# Mutating a minibinder against a JAB domain-containing protein

The target was a JAB domain-containing protein from Cystobacterineae.

Target sequence: MLPLLPEDLSDVVRHLESTYPREGCGVLLRAGEGGSWRVLPLRNVHAAPRIAYAFEPREWLGVLLEAEARGEHVACVFHSHVDTSADFSDEDRRQAAPDGDPLLPGVCYLVVAVHAGHISDMKIFWWDCGEFRGGPVLRAF

Starting binder sequence: MKDLEKVVKKFGQKKDKLRQFLRIHKHRYPIESAEDILREYMEKRGASEEDIRVILNFVEEVYSE

Predicted complex (target, then binder):
């Protein structure tokens, strides 16, 4: 479902373990259909970073604008859950689709559970038929 | 007044991307934050005050939705 190379997944995991006990976050950028992936870790500036994440807005604006200049698009938003399950929480849903409409159409969400500084689970979520569905991460290697 | 799409294209961007940024931003931050960020971004790229005003009018439009 999200065919990442092992090194890309390793970069995501390394970042999310390094931010423990705060939620880490970032994006996966893709160069066109079937293109290569680029892992871009981003800062979490949420006021309650152990239980939520928010992108720094100047950094986020830069991501969107530079991705366009590179012929890339945001394909996935990833973040960690600290010492809890890799489920898509009500807060995650409200952040992604606050008015019942996804703010980032076509973007999936990778949630990585980090327990005591180590990855313990990961799941991917996507908007389908008015709700978020979840499933396992597929590794294409 | 210049067309929003023309101004956005001048900076290598698309209206849809700017709208995406603003829709996310307005759920967390007041309009002044969005105005400051976009003015700063455009000033660094040599935009005219007229082009900046076109963008800031769009910010107001998105925040009024």
């Amino acid at each position: 479902m999200l065919p990442l190379l092992p090194e890309d997944l390793s970069d995501v995991v390394r970042h999310l373990e390094s931010t423990y006990p705060r939620e880490g976050c970032g994006v996966l950028l893709r160069a066109g259909e079937g293109g290569s992936w680029r892992v871009l870790p981003l800062r979490n500036v949420h006021a309650a970073p152990r239980i939520a994440y928010a992108f720094e807005p100047r950094e986020w604006l830069g991501v969107l604008l530079e991705a366009e200049a590179r012929g890339e698009h945001v394909a996935c938003v990833f973040h960690s859950h600290v010492d809890t399950s890799a489920d898509f929480s009500d807060e995650d849903r409200r952040q992604a689709a606050p008015d019942g409409d996804p703010l980032l159409p076509g973007v999936c969400y990778l949630v990585v559970a980090v327990h005591a500084g180590h990855i313990s689970d990961m799941k991917i979520f996507w908007w389908d038929c008015g709700e978020f569905r979840g499933g396992p991460v597929l590794r294409a290697f | 007044m210049k067309d929003l799409e023309k101004v956005v294209k001048k900076f290598g961007q698309k209206k849809d991307k700017l709208r995406q940024f603003l829709r996310i931003h307005k759920h967390r931050y007041p309009i002044e934050s969005a105005e400051d960020i976009l003015r700063e971004y455009m000033e660094k790229r040599g935009a005219s005050e007229e082009d900046i005003r076109v963008i800031l009018n769009f910010v107001e439009e998105v925040y009024s939705e």

All structures and mutational effects described here were computed, not measured in experiments.

## p.Arg28Ser

Introducing p.Arg28Ser into binder helix 2 gave a poorer predicted binder than the starting design. Arginine had rested against target Ala54, whereas serine, probably too short to reach, made no lasting contact.

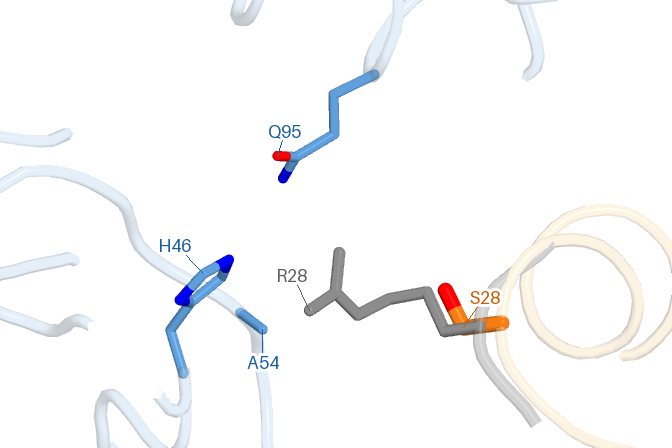
The p.Arg28Ser site, with the old side chain gray, the new one orange, and target His46, Ala54 and Gln95 blue. Dashes in these pictures mark polar contacts in a single prediction; the text goes by what most predictions agree on, which may be fewer bonds.

## p.Gln20Trp and p.His25Trp

Together, p.Gln20Trp and p.His25Trp made a far poorer predicted binder. These helix 2 positions had touched target Leu104 and Pro57, respectively. The variant could not be placed reliably, so crowding by either tryptophan remained conjecture.

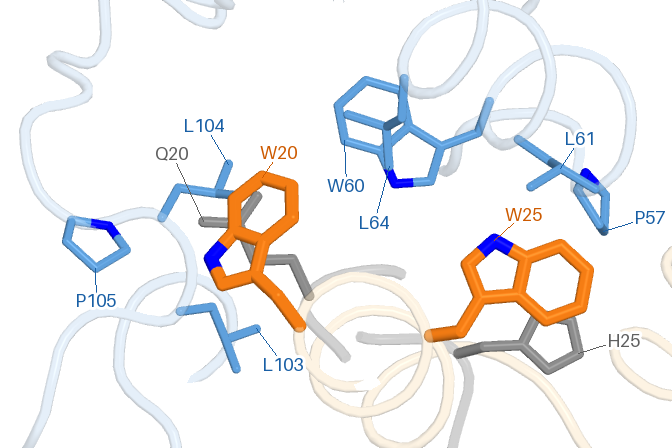
Mutations p.Gln20Trp and p.His25Trp with target Pro57, Trp60 and Leu104.

## p.Arg28Ile

With p.Arg28Ile, the design became a much poorer predicted binder and had no dependable docking position. Isoleucine is shorter than arginine and branches near the backbone, which may have hindered its approach to target Ala54.

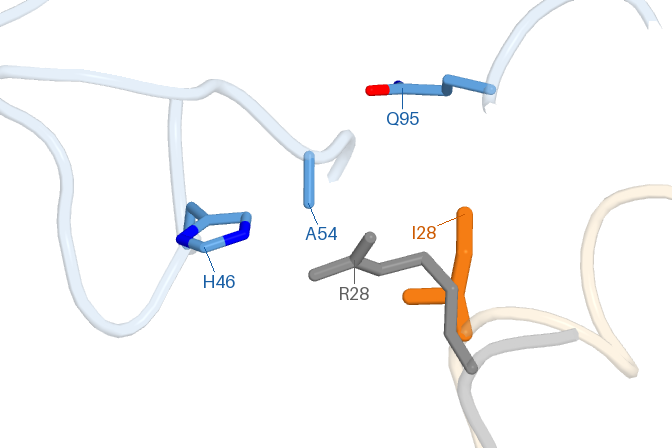
Mutation p.Arg28Ile near target His46, Ala54 and Gln95.

## p.Leu38Asn

The helix 3 mutation p.Leu38Asn yielded a poorer predicted binder. Leucine had lain against target Leu61, a hydrophobic contact that polar asparagine did not maintain. A new salt bridge between binder Arg23 and target Asp101 apparently failed to compensate.

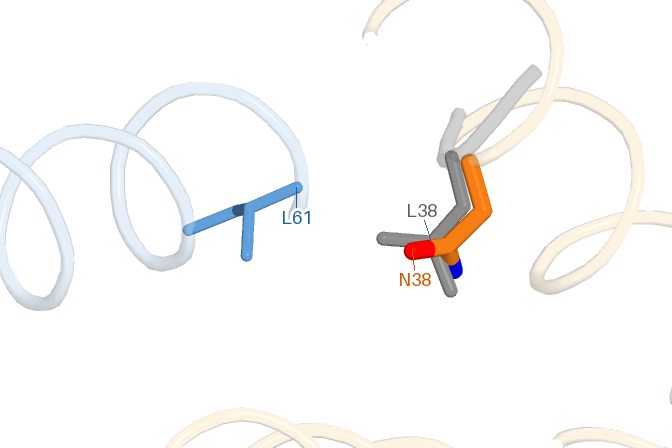
Mutation p.Leu38Asn beside target Leu61.

## p.Phe21Met and p.Leu38Trp

Combining p.Phe21Met with p.Leu38Trp produced a poorer predicted binder. Phe21, in helix 2, had covered target Trp60 and Leu61, and binder Leu38 had also met Leu61. Both replacements were hydrophobic but differently shaped, and the uncertain complex left their effects unresolved.

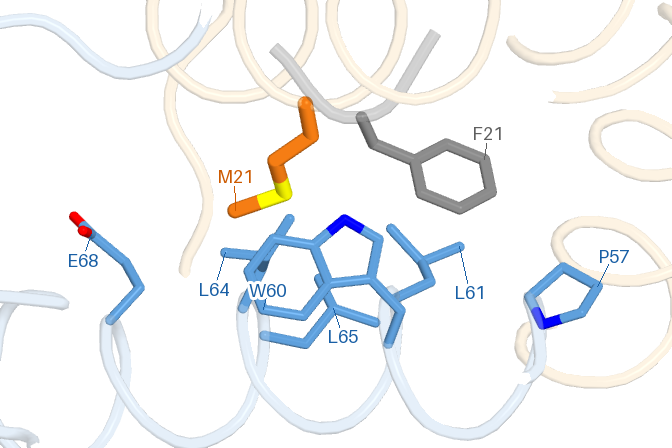
Mutation p.Phe21Met with target Trp60, Leu61 and Leu64.

## p.Arg28Trp and p.Tyr41Leu

The variant carrying p.Arg28Trp and p.Tyr41Leu was a poorer predicted binder. Tryptophan lost the contact with target Ala54, while leucine, in helix 3, preserved tyrosine's contacts with target Leu61 and Leu65. Binder Gln13 gained a backbone hydrogen bond to target Leu64 but stopped packing against Leu65, and binder Ile24 left target Trp60. Neither mutation could be blamed alone.

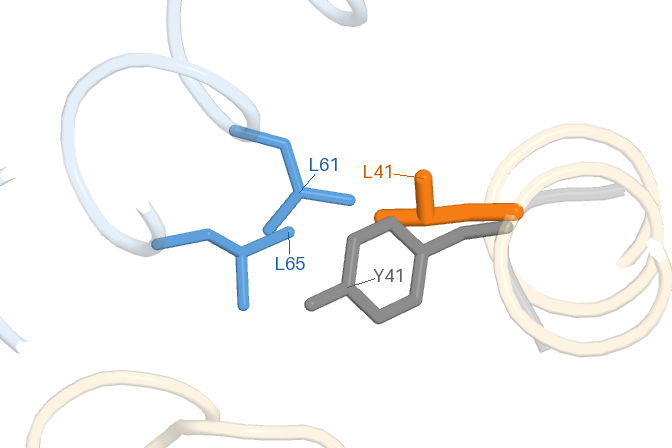
Mutation p.Tyr41Leu beside target Leu61 and Leu65.

## p.Phe21Trp and p.Arg28Met

Pairing p.Phe21Trp with p.Arg28Met gave a comparable predicted binder, and the running best stood. Tryptophan retained target Trp60 and Leu61, added Pro57 and Leu64, and hydrogen-bonded to the Pro57 backbone. Methionine still reached target Ala54, suggesting that a long, flexible chain suited position 28, although the two mutations might have offset each other.

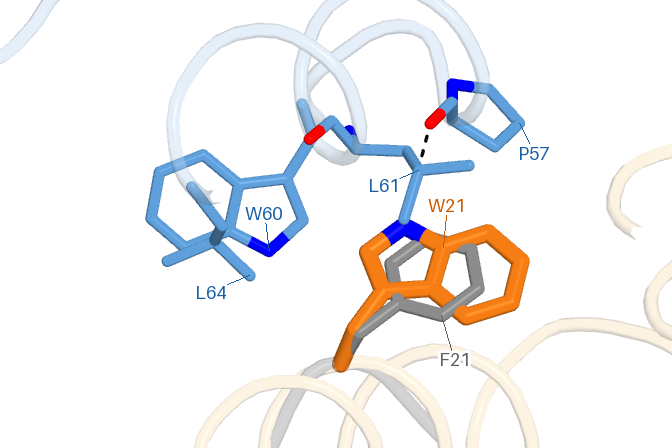
Mutation p.Phe21Trp among target Pro57, Trp60, Leu61 and Leu64.

## p.Phe21Tyr and p.Tyr41His

Mutations p.Phe21Tyr and p.Tyr41His left an about equally good predicted binder and were not retained. Tyr21 traded target Trp60 and Leu61 for Leu64 and Glu68, hydrogen-bonding to the latter, while His41 kept only target Leu65. Elsewhere, binder Lys14 lost its salt bridge to target Glu68, which binder Gln13 and Lys17 now touched. Gains and losses seemed to balance.

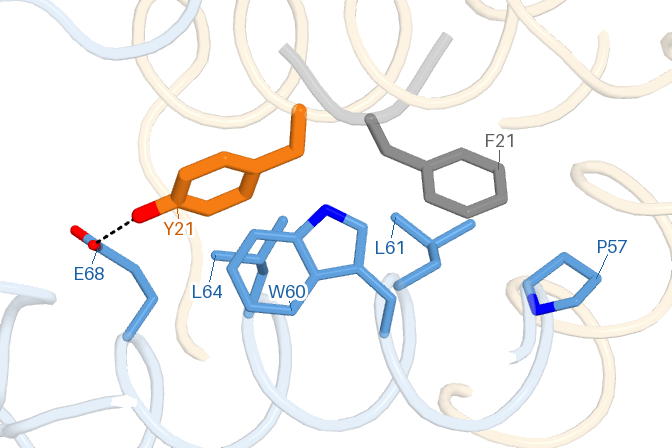
Mutation p.Phe21Tyr with target Trp60, Leu61, Leu64 and Glu68.

## p.Gln13Asn and p.His25Tyr

A poorer predicted binder resulted from p.Gln13Asn with p.His25Tyr. Gln13, in a binder loop, had touched target Leu65 and hydrogen-bonded to its backbone, while binder His25 had met target Pro57. Shortening the former or enlarging the latter could have spoiled the fit, but the model was too uncertain to tell.

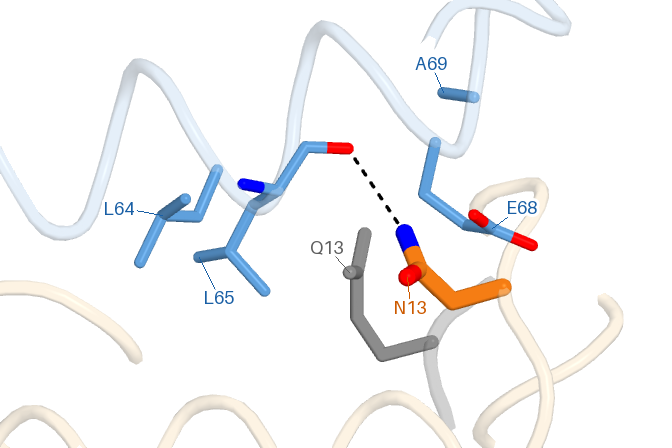
Mutation p.Gln13Asn near target Leu64, Leu65 and Glu68.

## p.His25Arg

On its own, p.His25Arg made a far poorer predicted binder, with no reliable binding orientation. As in the tryptophan and tyrosine variants, a larger residue had replaced histidine, suggesting that its compact ring fitted target Pro57 particularly well.

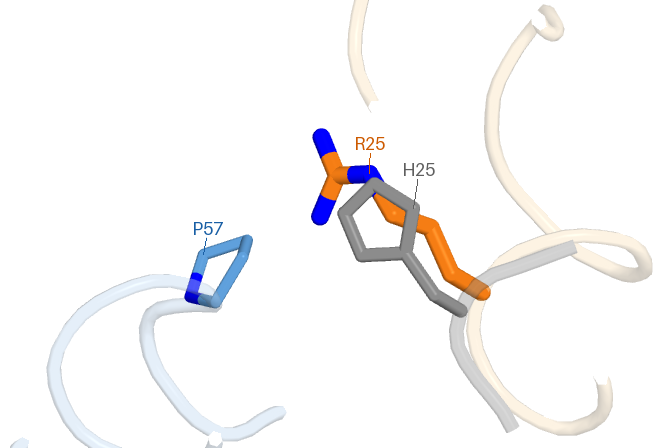
Mutation p.His25Arg beside target Pro57.

## p.His27Gln and p.Asp36Glu

The combination of p.His27Gln and p.Asp36Glu was a better predicted binder and became the running best. In helix 2, glutamine preserved histidine's contacts with target Pro98 and Leu103. In helix 3, the longer glutamate just grazed target Arg58, where aspartate had made no stable contact. Binder Arg23 also gained a salt bridge to target Asp101. Charge pairing may have helped, but neither mutation was tested alone.

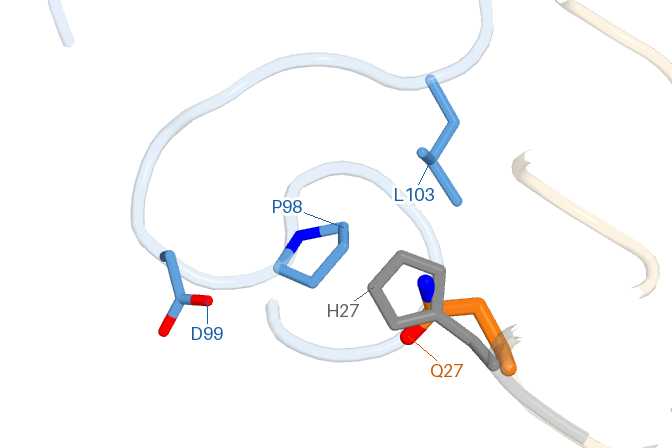
Mutation p.His27Gln with target Pro98, Asp99 and Leu103.

## p.Gln20Lys and p.Ile37Leu

Adding p.Gln20Lys and p.Ile37Leu gave a much poorer predicted binder than the new running best. Binder Gln20 had adjoined target Leu104, and Ile37, in helix 3, had lain against target Pro57 and Arg58. A charge near leucine or altered branching at position 37 might have been responsible, but no trustworthy complex emerged.

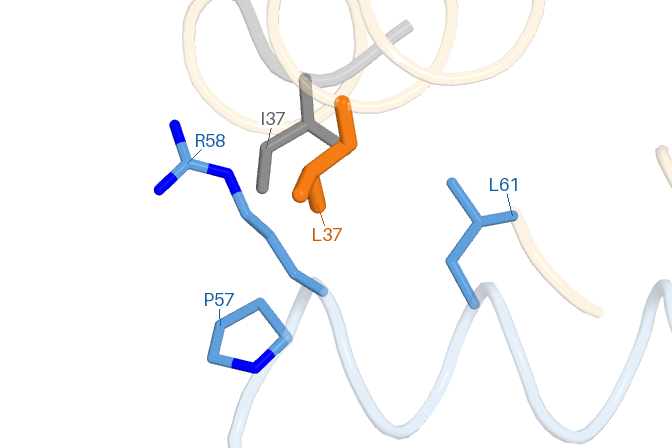
Mutation p.Ile37Leu near target Pro57, Arg58 and Leu61.

## p.Arg28Ala

Truncation by p.Arg28Ala produced a far poorer predicted binder. Like serine, alanine lost touch with target Ala54, again pointing to a need for reach. The contacts did not explain why the penalty was so large.

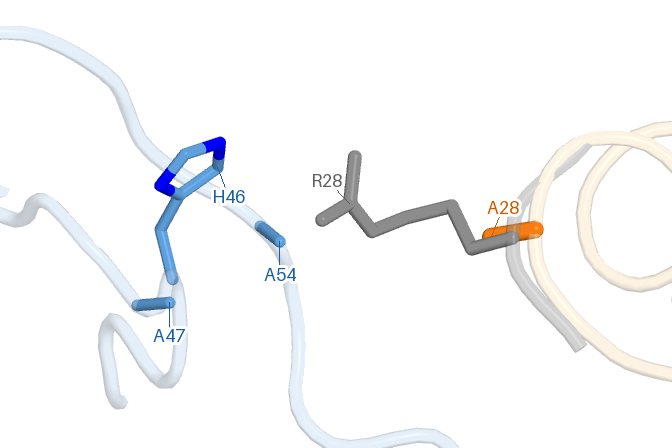
Mutation p.Arg28Ala with target His46, Ala47 and Ala54.

## p.Glu40Lys

The charge reversal p.Glu40Lys, in helix 3, gave a similar predicted binder and was not kept. The salt bridge to target Arg58 disappeared and the binder shifted. Binder Phe21 moved from target Trp60 toward Glu68, and binder Gln13 hydrogen-bonded to the backbone of target Leu65. This rearrangement may have masked the cost of the lost bridge.

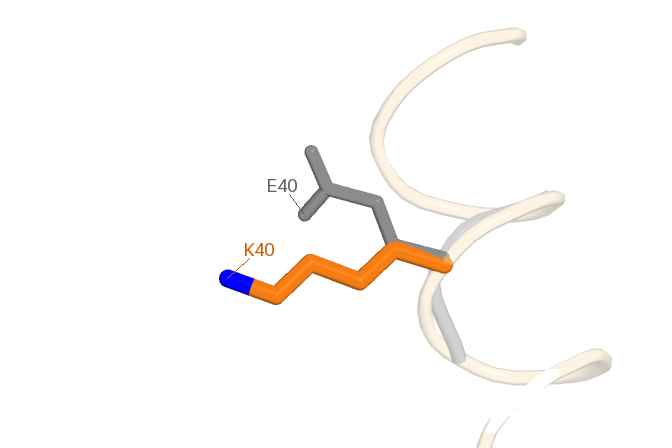
Mutation p.Glu40Lys, with the old binder laid onto the new pose and no target residue close enough to draw.

## p.Glu40Met and p.Tyr41Gln

Jointly, p.Glu40Met and p.Tyr41Gln made a far poorer predicted binder whose placement was uncertain. They removed both the charge paired with target Arg58 and the ring covering target Leu61 and Leu65. Since position 40 had tolerated lysine, losing the ring was a plausible but unproven cause.

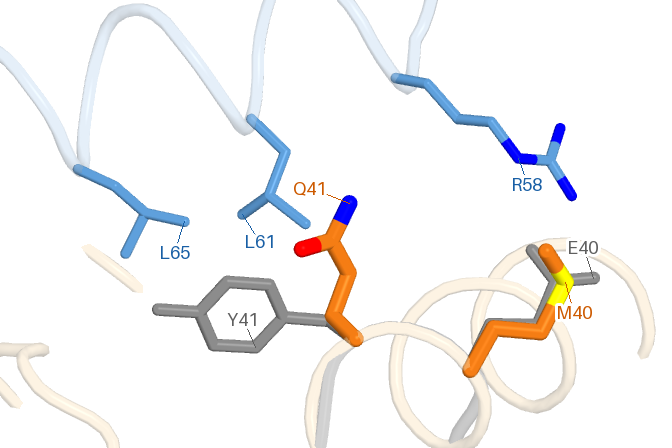
Mutations p.Tyr41Gln and p.Glu40Met, laid onto the earlier design's pose, with target Arg58, Leu61 and Leu65.

## p.Gln20Ile

The single mutation p.Gln20Ile yielded a far better predicted binder, which became the running best. Glutamine had touched target Leu104, whereas isoleucine settled against target Leu64. A nonpolar side chain probably suited this leucine-rich surface better than an amide. Binder Tyr41 and Arg45 also gained a hydrogen bond and a salt bridge, respectively, to target Glu66, although binder Gln27 lost target Leu103.

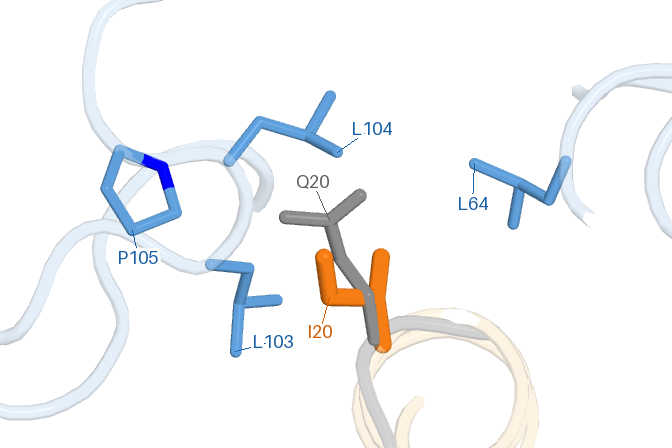
Mutation p.Gln20Ile among target Leu64, Leu103 and Leu104.

## p.Ile24Thr and p.Val59Ala

With p.Ile24Thr and p.Val59Ala, the design became a better predicted binder, and both were carried forward. Ile24, in helix 2, had nestled among target Trp60, Leu103 and Leu104. Threonine kept Leu103 and hydrogen-bonded to Trp60. Binder Gln27 regained target Leu103, while binder Phe21 lost target Leu64 and binder Tyr41 lost its bond to target Glu66. Position 59, in helix 4, made no persistent target contact before or after, so threonine was the likelier contributor, though it was not isolated.

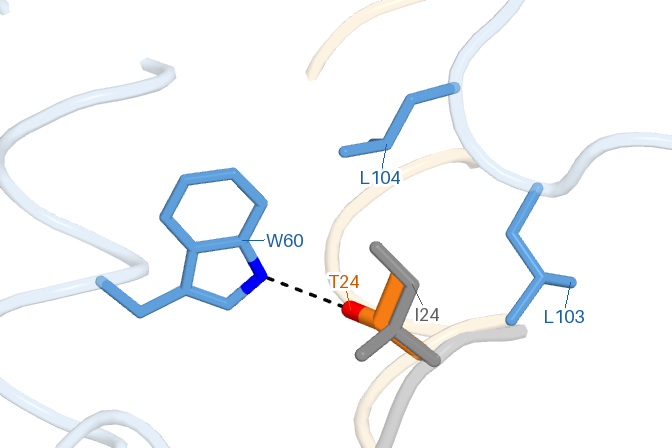
Mutation p.Ile24Thr with target Trp60, Leu103 and Leu104.

## p.Phe21Trp and p.Arg23Lys

Introducing p.Phe21Trp with p.Arg23Lys gave an essentially equivalent predicted binder, leaving the running best unchanged. Tryptophan again extended phenylalanine's contacts to target Pro57 and Leu64 and hydrogen-bonded to the Pro57 backbone. Lysine, also in helix 2, kept target Leu103 but lost arginine's salt bridge to target Asp101. Binder Thr24 and Gln27 also left Leu103, so the losses may have cancelled the gains.

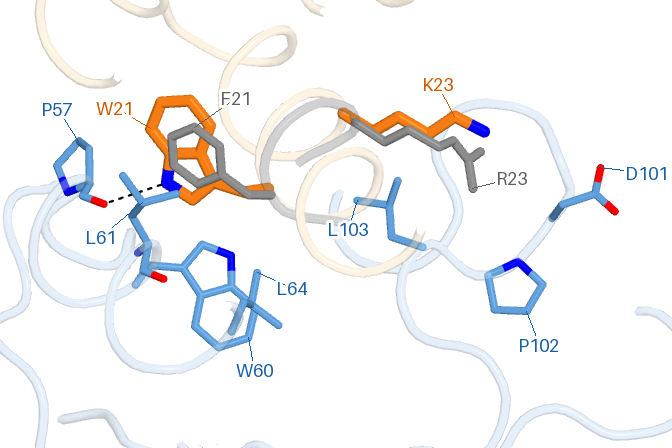
Mutations p.Phe21Trp and p.Arg23Lys with target Pro57, Trp60, Asp101 and Leu103.

## The final design and the target's preferences

The best design overall carried p.Gln20Ile, p.Ile24Thr, p.His27Gln, p.Asp36Glu and p.Val59Ala. It was a far better predicted binder than the start, with a confidently modelled interface.

Final binder sequence: MKDLEKVVKKFGQKKDKLRIFLRTHKQRYPIESAEEILREYMEKRGASEEDIRVILNFAEEVYSE

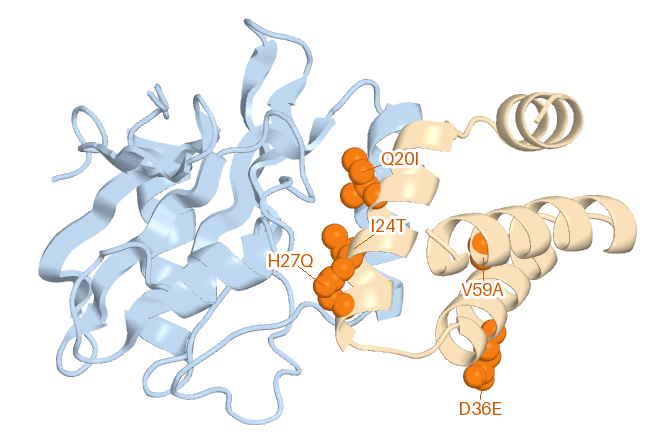
The final complex, with the target pale blue, the binder pale orange, and side chains that differ from the start as orange spheres.

The predictions favored hydrophobic coverage of the target helix bearing Trp60, Leu61, Leu64 and Leu65. The binder supplied this through isoleucine at 20, an aromatic ring at 21, leucine at 38 and tyrosine at 41. They also favored keeping binder His25 against target Pro57 and a long, flexible residue at 28. In the final model, binder Arg28 touched target Ala54 and hydrogen-bonded to target Gln95 and the Tyr53 backbone.

Around this core, the favored design placed binder Thr24 where it could hydrogen-bond to target Trp60, and binder Gln27 against target Pro98 and Leu103. Binder Lys14, Arg23 and Glu40 paired with target Glu68, Asp101 and Arg58, respectively, although comparable variants lacked individual bridges.

The predictions argued against short or β-branched residues at binder position 28, larger residues at 25, and polar asparagine at 38. Less certainly, because the evidence came from paired mutations, they disfavored tryptophan or lysine at 20 and the loss of the ring at 41.